# Side-chain replacements in a minibinder against PET54

The target is protein PET54 from *Saccharomyces cerevisiae*.

Target sequence: MKASSKAIKLVLDHLKSTGRVLGSVESGNSATISEKTASVNKQQQLQEKKPSVLQYRSYNPYLVKEDFLSILPENLYKKRGQFTNELDFQLMKVRDPKYFQFKDQYYLFFNDYNSLTEYIKLTKHSRINKIRVKMTPLAQPLPTLLTKLQRYSKNLYNAFRSSEQYFEGLNEKVDVSGEFTTNQLRSILDSVEEIENKSVLVWNIPTKLRSHDILNYFWFYNIRSSFKIYWDDEMKRNLRFISFENSHDAYRFKRNYHGLLAKELLTLSEKGDAADYSLEMDDSKILIEHLSE

Starting binder sequence: SDEVRYLLERAYFLLFYAQWLIRFAEYLADQGDYETAIELFNEALEILEKALDLLDQARKKAEELGDPSLAEKIRDLMKEAREKLEEAEELIQRAEQMLKEK

Computed backbone of the complex, before any changes:
């Protein structure tokens, strides 16, 4: 396994010291939380238990829940295509909070730690796509994990609403108040899944196409929000976030446009802007990632 | 410095794009579409070479500014990018072999 995500994090940590947060979700409050537990009664100790979460590192961004179920013994998951509630989990593809890029890892969220331990035992010698499975319990305390996931959830929600809310929200602190419970965790995961189902990342839409051009050309898709997250003028590469009012349109958009040459979209200019579209365009392809796939 | 930060931000973006290209190309190769996979791997190589050039410029600037800690972090990132470039070259060779065997 190559650790390109590790090197990118080192760069991000340095850029944060220069006054800009570019993808770090690290909370600065972990030490304070530890100090508070020294003064709190026993009932709050349950809130500080390790989360029942497994981490699976993989370069493959296309793994789905069935991939993790199919490595269980057949008698435990197979009853007319069903699985037992005892080993039920939620799967999350881990993405960075700024560019929403896959971080070469998945989280499996279990109902309790006994279920997590049982899953490890049952899959110890299993393989996914010929790669030996190595499931590692997440070491982070539940409050730290919740803060991290809430940062991602807020950035995603803000992007879903508008470019202005996304960019204004990047440096805002995340407030995770109240109980640190599995119900709170499930609520975050469900909210993230809902938005991800309606969202795509798109590389290489021609930068000449402004937001209103995209909305007009793609009027048939019920686009909610569309904006460039980042762009490189010299290399003529950009990343755009597009969200839709429903998941069907997000899926259909990817199906219809993934792999098309970017220059094929330049027919949108009809008047006075023709000189802008006469410039040489890169032969790059439009590449689309549906966030839930 | 603003110049070093700018170079690092560009390199960071290009590294994400190259990583996305490699992952998608590996997926296509697994599905048997070796010709498209090779095209994407080759684009990833081009993007990685540019990212390395930007990182090298950032490293030199960090050394000129007397920040050896930053220069060392950039060298570590360059090493990682070179490893990914070598991996992509190996994947291209394997995809070309598989295409010929078909």
């Amino acid at each position: 396994m190559k650790a390109s995500s590790k090197a990118i994090k080192l760069v991000l940590d340095h850029l944060k010291s220069t006054g800009r947060v570019l993808g770090s979700v690290e909370s600065g409050n972990s030490a304070t939380i530890s100090e508070k537990t020294a003064s709190v009664n026993k009932q709050q100790q349950l809130q500080e238990k390790k989360p029942s979460v497994l981490q699976y590192r993989s370069y493959n961004p296309y793994l789905v829940k069935e991939d993790f179920l199919s490595i269980l013994p057949e008698n435990l998951y197979k009853k007319r295509g069903q699985f037992t509630n005892e080993l039920d989990f939620q799967l999350m593809k881990v993405r960075d909070p700024k560019y929403f890029q896959f971080k070469d890892q998945y989280y499996l969220f279990f109902n309790d730690y006994n279920s997590l331990t049982e899953y490890i035992k049952l899959t110890k010698h299993s393989r996914i796509n010929k790669i030996r499975v190595k499931m590692t319990p997440l070491a982070q305390p539940l409050p730290t994990l919740l803060t991290k996931l809430q940062r991602y959830s807020k950035n995603l929600y803000n992007a879903f609403r508008s470019s202005e809310q996304y960019f204004e929200g990047l440096n805002e602190k995340v407030d995770v108040s109240g109980e640190f419970t599995t119900n709170q965790l499930r609520s975050i995961l469900d909210s993230v899944e809902e938005i991800e189902n309606k969202s795509v990342l798109v590389w290489n839409i021609p930068t000449k196409l402004r937001s209103h051009d995209i909305l007009n050309y793609f009027w048939f898709y019920n686009i909610r929000s569309s904006f460039k997250i980042y762009w490189d003028d010299e290399m003529k590469r950009n990343l755009r976030f597009i969200s839709f009012e429903n998941s069907h349109d997000a899926y259909r958009f990817k199906r219809n446009y993934h792999g098309l040459l970017a220059k094929e979209l330049l027919t949108l200019s009809e008047k006075g802007d023709a000189a802008d579209y006469s410039l040489e365009m890169d032969d790059s392809k439009i590449l689309i990632e549906h966030l839930s796939e | 410095s603003d110049e070093v930060r700018y170079l690092l931000e560009r390199a960071y973006f290009l590294l994400f794009y190259a990583q996305w290209l490699i992952r998608f190309a590996e997926y296509l190769a697994d599905q048997g579409d070796y010709e498209t996979a090779i095209e994407l791997f080759n684009e990833a190589l081009e993007i990685l070479e540019k990212a390395l050039d930007l990182l090298d410029q950032a490293r030199k600037k960090a050394e000129e500014l007397g920040d050896p800690s930053l220069a060392e972090k950039i060298r570590d990132l360059m090493k990682e990018a070179r490893e990914k470039l070598e991996e992509a070259e190996e994947l291209i060779q394997r995809a070309e072999q598989m295409l010929k065997e078909k």

All structures and effects on binding described here come from computation, not experiment.

## Trial 1: Y12R and E46L

With Y12R in helix 1 and E46L in helix 2, the binder comes out ahead of the starting sequence in the prediction and becomes the working design. Binder Y12 lay against target I8, L12 and Y99, whereas arginine forms a salt bridge with target D96. Leucine at position 46 adds a nonpolar contact with target M235. The pose shifts, loosening contacts with target I8, H14 and L15. Either replacement could account for the gain.

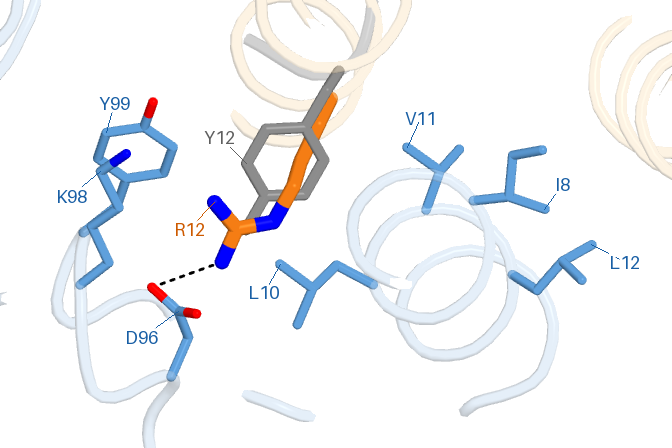
Y12R near target I8, L12, D96 and Y99, with the old side chain gray, the new one orange and target residues blue. Each close-up shows one of several predicted models, with close polar atoms joined by dashes; some don't hold up in repeat predictions, and the text doesn't count them.

## Trial 2: L46E and K102R

Pairing the reversal L46E with K102R, at the binder's C-terminus, puts the variant behind the working design in the prediction. Position 102 makes no lasting target contact with either side chain. Glutamate at 46 still lies against target M235. A charged group may suit that methionine less well than leucine does, but the pair does not isolate this effect.

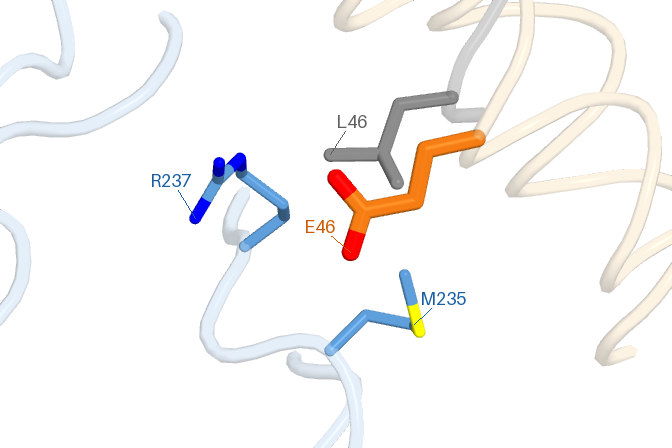
L46E beside target M235 and R237.

## Trial 3: F16M, E43D and L46E

F16M in helix 1, with E43D and L46E in helix 2, comes out about level, so the working design stands. Methionine keeps the phenylalanine's contacts with target Y99 and Q101 but leaves D96. The shorter acid at 43 loses a salt bridge to target R237, and position 46 leaves target M235. Binder E9 and R12 also lose salt bridges. These ion pairs may be worth little, as is common where water competes for the charges.

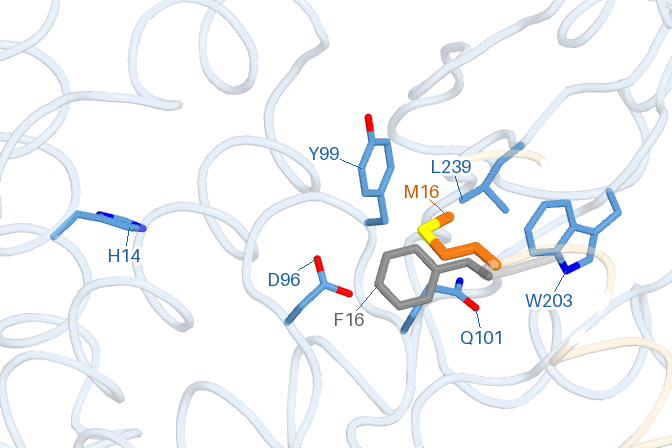
F16M among target D96, Y99, Q101 and W203.

## Trial 4: F16M, L28E and L46E

The prediction places F16M, L28E and L46E together far behind. Binder M16 again retains target Y99 and Q101 without D96, and binder E46 stays against target M235. Position 28, in helix 1, has no stable target partner before or after. The pose shifts, but the contacts do not explain so large a loss.

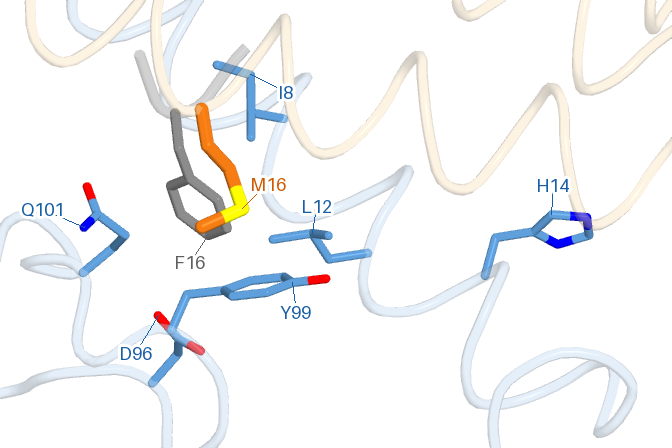
F16M with target I8, D96, Y99 and Q101.

## Trial 5: Y27Q, L28E and L46E

Combining Y27Q in helix 1 with L28E and L46E leaves the prediction essentially unchanged, and none is kept. Glutamine preserves the tyrosine's contact with target Y62 and adds a hydrogen bond to it, while binder Y17 gains one to target R237. Since L28E and L46E also appear in trial 4, that pair does not always bring a large penalty.

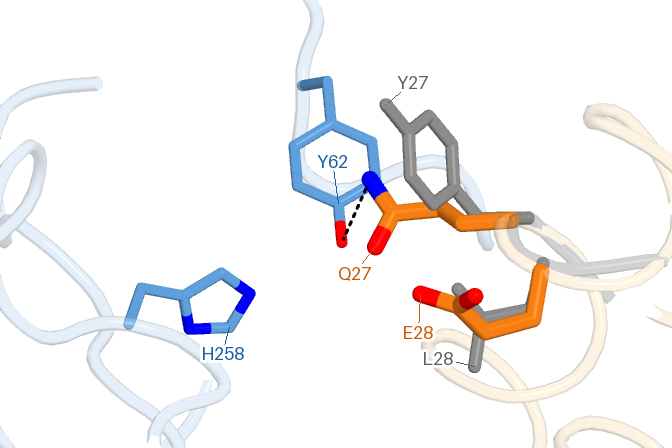
Y27Q and L28E with target Y62 and H258, the old binder superimposed on the new pose.

## Trial 6: F16M, L46E and I47Y

A variant carrying F16M, L46E and the helix 2 replacement I47Y comes out behind. Binder I47 only grazed target M235 and R237, while tyrosine rests on the former and hydrogen-bonds to the latter. Meanwhile, positions 16 and 46 lose target D96 and M235, respectively. The binder adopts a different pose, so the larger ring may make its contacts at the expense of the overall fit.

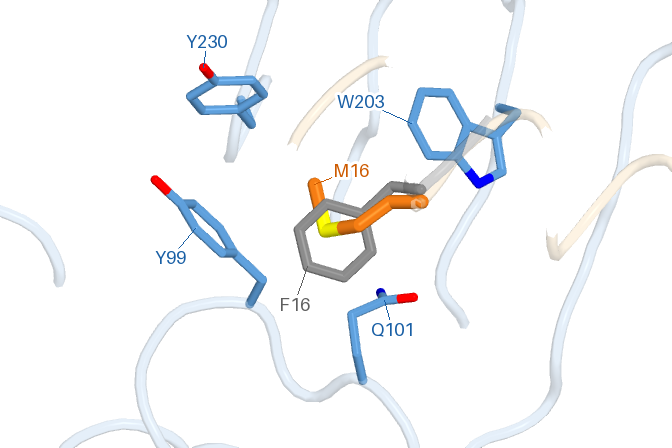
F16M near target Y99, Q101, W203 and Y230, with the old binder overlaid on the new pose.

## Trial 7: E87Q

On its own, E87Q in helix 3 comes out ahead in the prediction and joins R12 and L46 in the working design. Neither the acid nor the amide holds a steady contact with the target. Removing a negative charge may help indirectly, but the contacts offer no explanation.

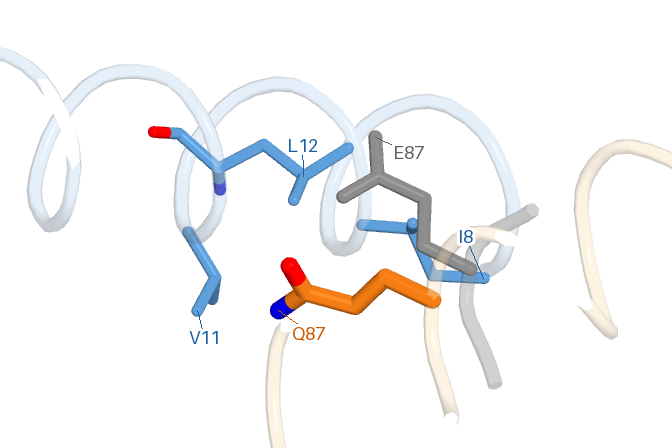
E87Q shown with target I8, V11 and L12.

## Trial 8: R23H, L46E and Q87E

R23H in helix 1, accompanied by the reversals L46E and Q87E, falls far behind. Binder R23 lay along target Y59, P61 and F102, hydrogen-bonded to the F102 backbone and paired with target D104. Histidine, shorter and mostly neutral, keeps P61 and bonds to the Y59 backbone but loses the salt bridge. That is a plausible cost, although the reversals, both out of contact, may contribute.

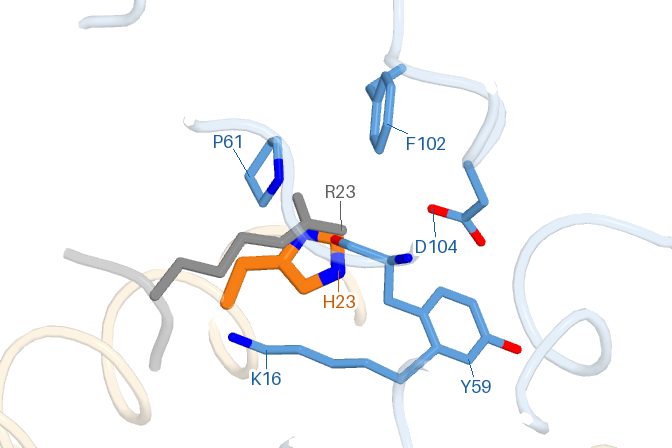
R23H beside target Y59, P61, F102 and D104.

## Trial 9: Y17F, L46E and Q87E

With Y17F in helix 1, plus L46E and Q87E, the binder comes out far behind in the prediction. The ring still sits against target W203 and R237, but without its hydroxyl it cannot hydrogen-bond to target N204. This suggests a useful polar contact, though its effect cannot be separated from the reversals or from a shift that draws binder R23 and E26 off target Y59.

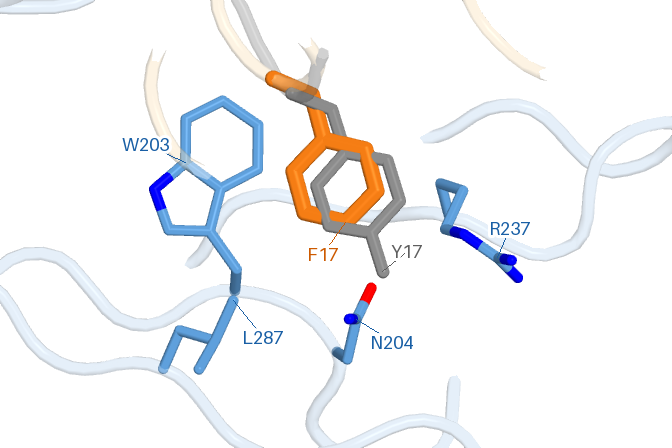
Y17F among target W203, N204 and R237, the old binder superimposed on the new pose.

## Trial 10: L46E, Q87L and M98K

L46E with the helix 3 replacements Q87L and M98K finishes behind the working design. Binder L87 only brushes target L15, position 98 stays out of contact, and position 46 loses its light touch on target M235. As the pose shifts, binder F16 gains target W203, while binder R23 slips off target Y59 and F102. No single cause stands out from these exchanges.

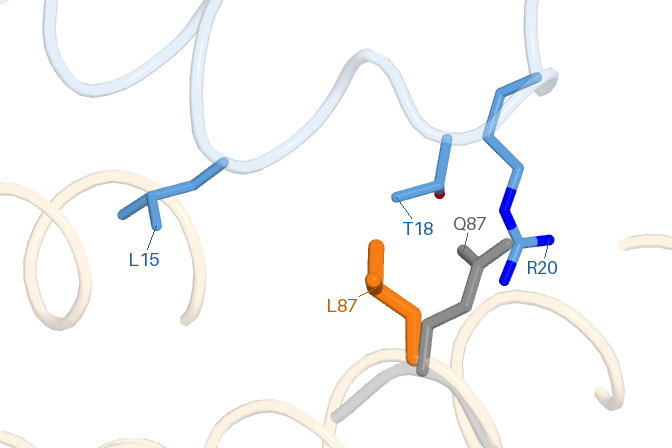
Q87L near target L15, T18 and R20, with the old binder overlaid on the new pose.

## Trial 11: F16M, L46E and Q87Y

Together, F16M, L46E and Q87Y come out roughly even with the working design, which is retained. Tyrosine at 87 finds no lasting partner, and position 46 remains at the margin of target M235. As in trial 3, methionine holds target Y99 and Q101, while the salt bridges from binder E9 and R12 disappear without a net predicted cost.

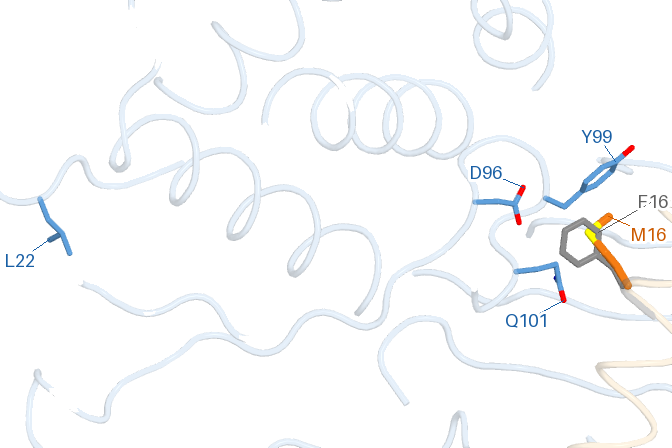
F16M with target L22, D96, Y99 and Q101.

## Trial 12: F13L and L15Y

The helix 1 pair F13L and L15Y makes little difference to the prediction and is not carried forward. Leucine at 13 keeps target Y99, W203 and Y230 and adds Q101, but gives up D232 and R237 through L239. Tyrosine at 15 skims target Y59 and D104. Either the ring at 13 is dispensable or other changes in the shifted pose compensate.

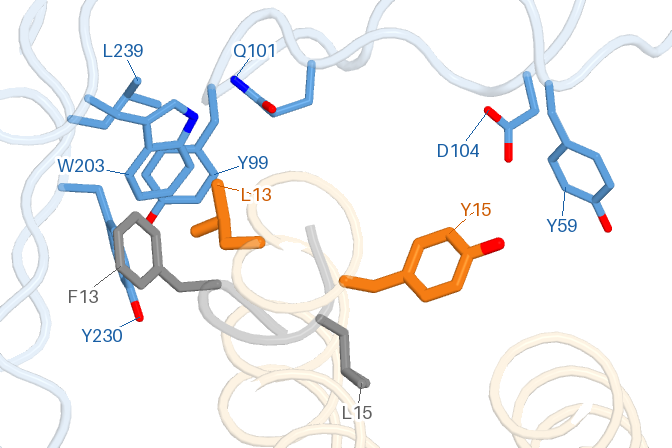
F13L and L15Y among target Y59, Y99, D104, W203 and Y230.

## Trial 13: F16M, L46E, E80D and Q87E

The set F16M, L46E, E80D and Q87E comes out ahead in the prediction. It becomes the working design, now differing from the start by Y12R, F16M and E80D. Methionine keeps target Y99 and Q101, the shorter acid at 80 in helix 3 loses a faint contact with target V21, and binder E46 and E87 have no steady partners. The pose shifts, and the contacts do not explain the gain. Evidently binder L46 and Q87 are not needed in this setting.

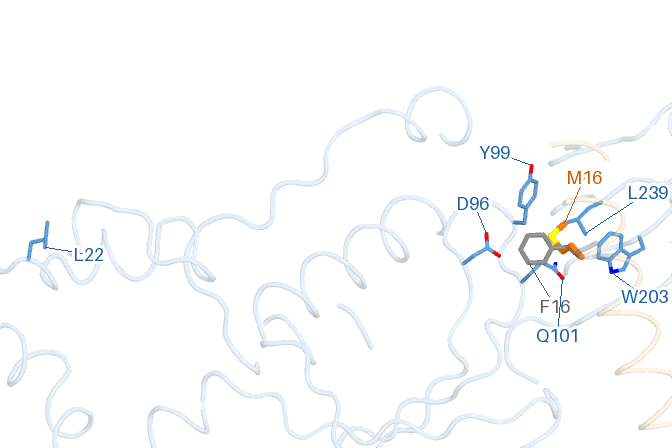
F16M near target D96, Y99, Q101 and L239.

## Trial 14: M16F, F24L and D80E

Introducing M16F, F24L and D80E leaves the binder far behind. Phenylalanine at 16 regains target D96, and position 80 remains out of contact. In helix 1, binder F24 rested on target H258, whereas leucine only grazes target Y62, H258 and L287. Losing the flat aromatic face may matter, but the trial also undoes part of the previous set, and binder F13 loses target D232 and R237.

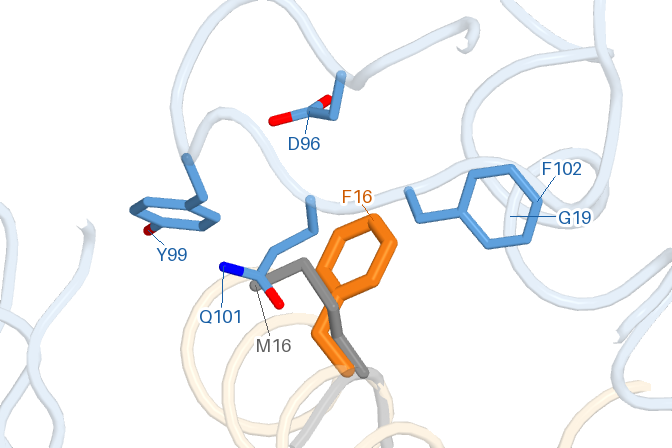
M16F beside target D96, Y99 and Q101, the old binder superimposed on the new pose.

## Trial 15: R12Q and M16L

R12Q with M16L comes out slightly ahead in the prediction, and both enter the working design. Binder R12 no longer had a steady partner, while the neutral glutamine settles against target V11, H14, L15 and Y99. That largely nonpolar patch may accept an amide more readily than a charge. Leucine preserves the contacts with target Y99 and Q101, and binder L70 reaches target I8. The small gain cannot be assigned to either replacement.

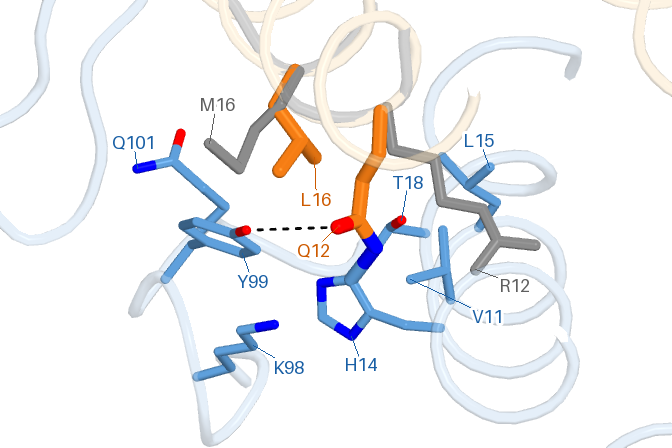
M16L and R12Q among target V11, H14, L15, Y99 and Q101, with the old binder overlaid on the new pose.

## Trial 16: L8R, L16I and Y17E

The helix 1 replacements L8R, L16I and Y17E land far behind in the prediction. Arginine at 8 loses the leucine's hydrophobic contacts with target I8 and V11, and isoleucine at 16 trades target Y99 for W203. Glutamate at 17 keeps the hydrogen bond to target N204 and adds a salt bridge to target R237. The new ion pair apparently cannot offset the losses, which include binder Q12 leaving target V11 and Y99.

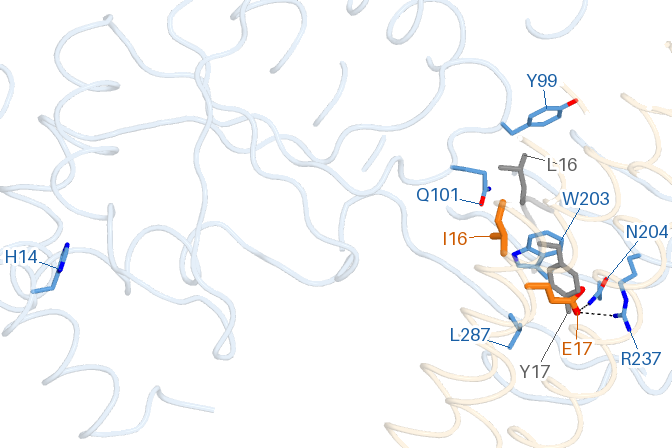
Y17E and L16I near target Y99, Q101, W203, N204 and R237.

## The final design and what PET54 favors

The best design is that of trial 15. It carries Y12Q, F16L and E80D, comes out far ahead of the start in the prediction, and has a confidently modelled interface.

Final binder sequence: SDEVRYLLERAQFLLLYAQWLIRFAEYLADQGDYETAIELFNEALEILEKALDLLDQARKKAEELGDPSLAEKIRDLMKDAREKLEEAEELIQRAEQMLKEK

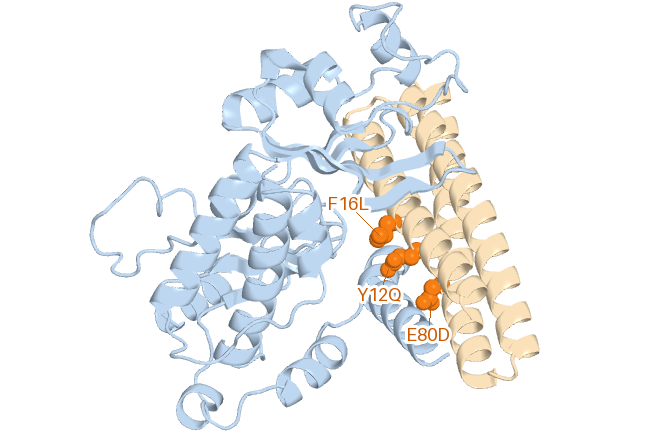
The final complex, with the target pale blue, the binder pale orange and side chains that differ from the start as orange spheres.

The predictions favor an interface carried by binder helix 1. Its F13, Y17 and W20 gather around target W203, and its F24 rests on target H258. Tyrosine appears preferable at 17, offering both a ring and a hydrogen bond to target N204, as do an aromatic ring at 24 and an arginine at 23 that reaches target D104. These preferences are inferred from combined replacements. Position 13 tolerates leucine alongside L15Y, and position 20 is untested.

Nearby, the favored design has leucine at 8 against target I8 and V11, a neutral glutamine at 12, and leucine at 16 against target Y99 and Q101, where methionine also fits. Binder R10 and K50 supply positive charges to the acidic target loop bearing D232 and E234.

The predictions disfavor combinations that put a charge at 8, strip the ring or hydroxyl from 17, shorten 23 or remove the ring at 24. An added salt bridge or hydrogen bond is no assurance of better predicted binding, so each replacement is best judged together with the pose and the contacts that change around it.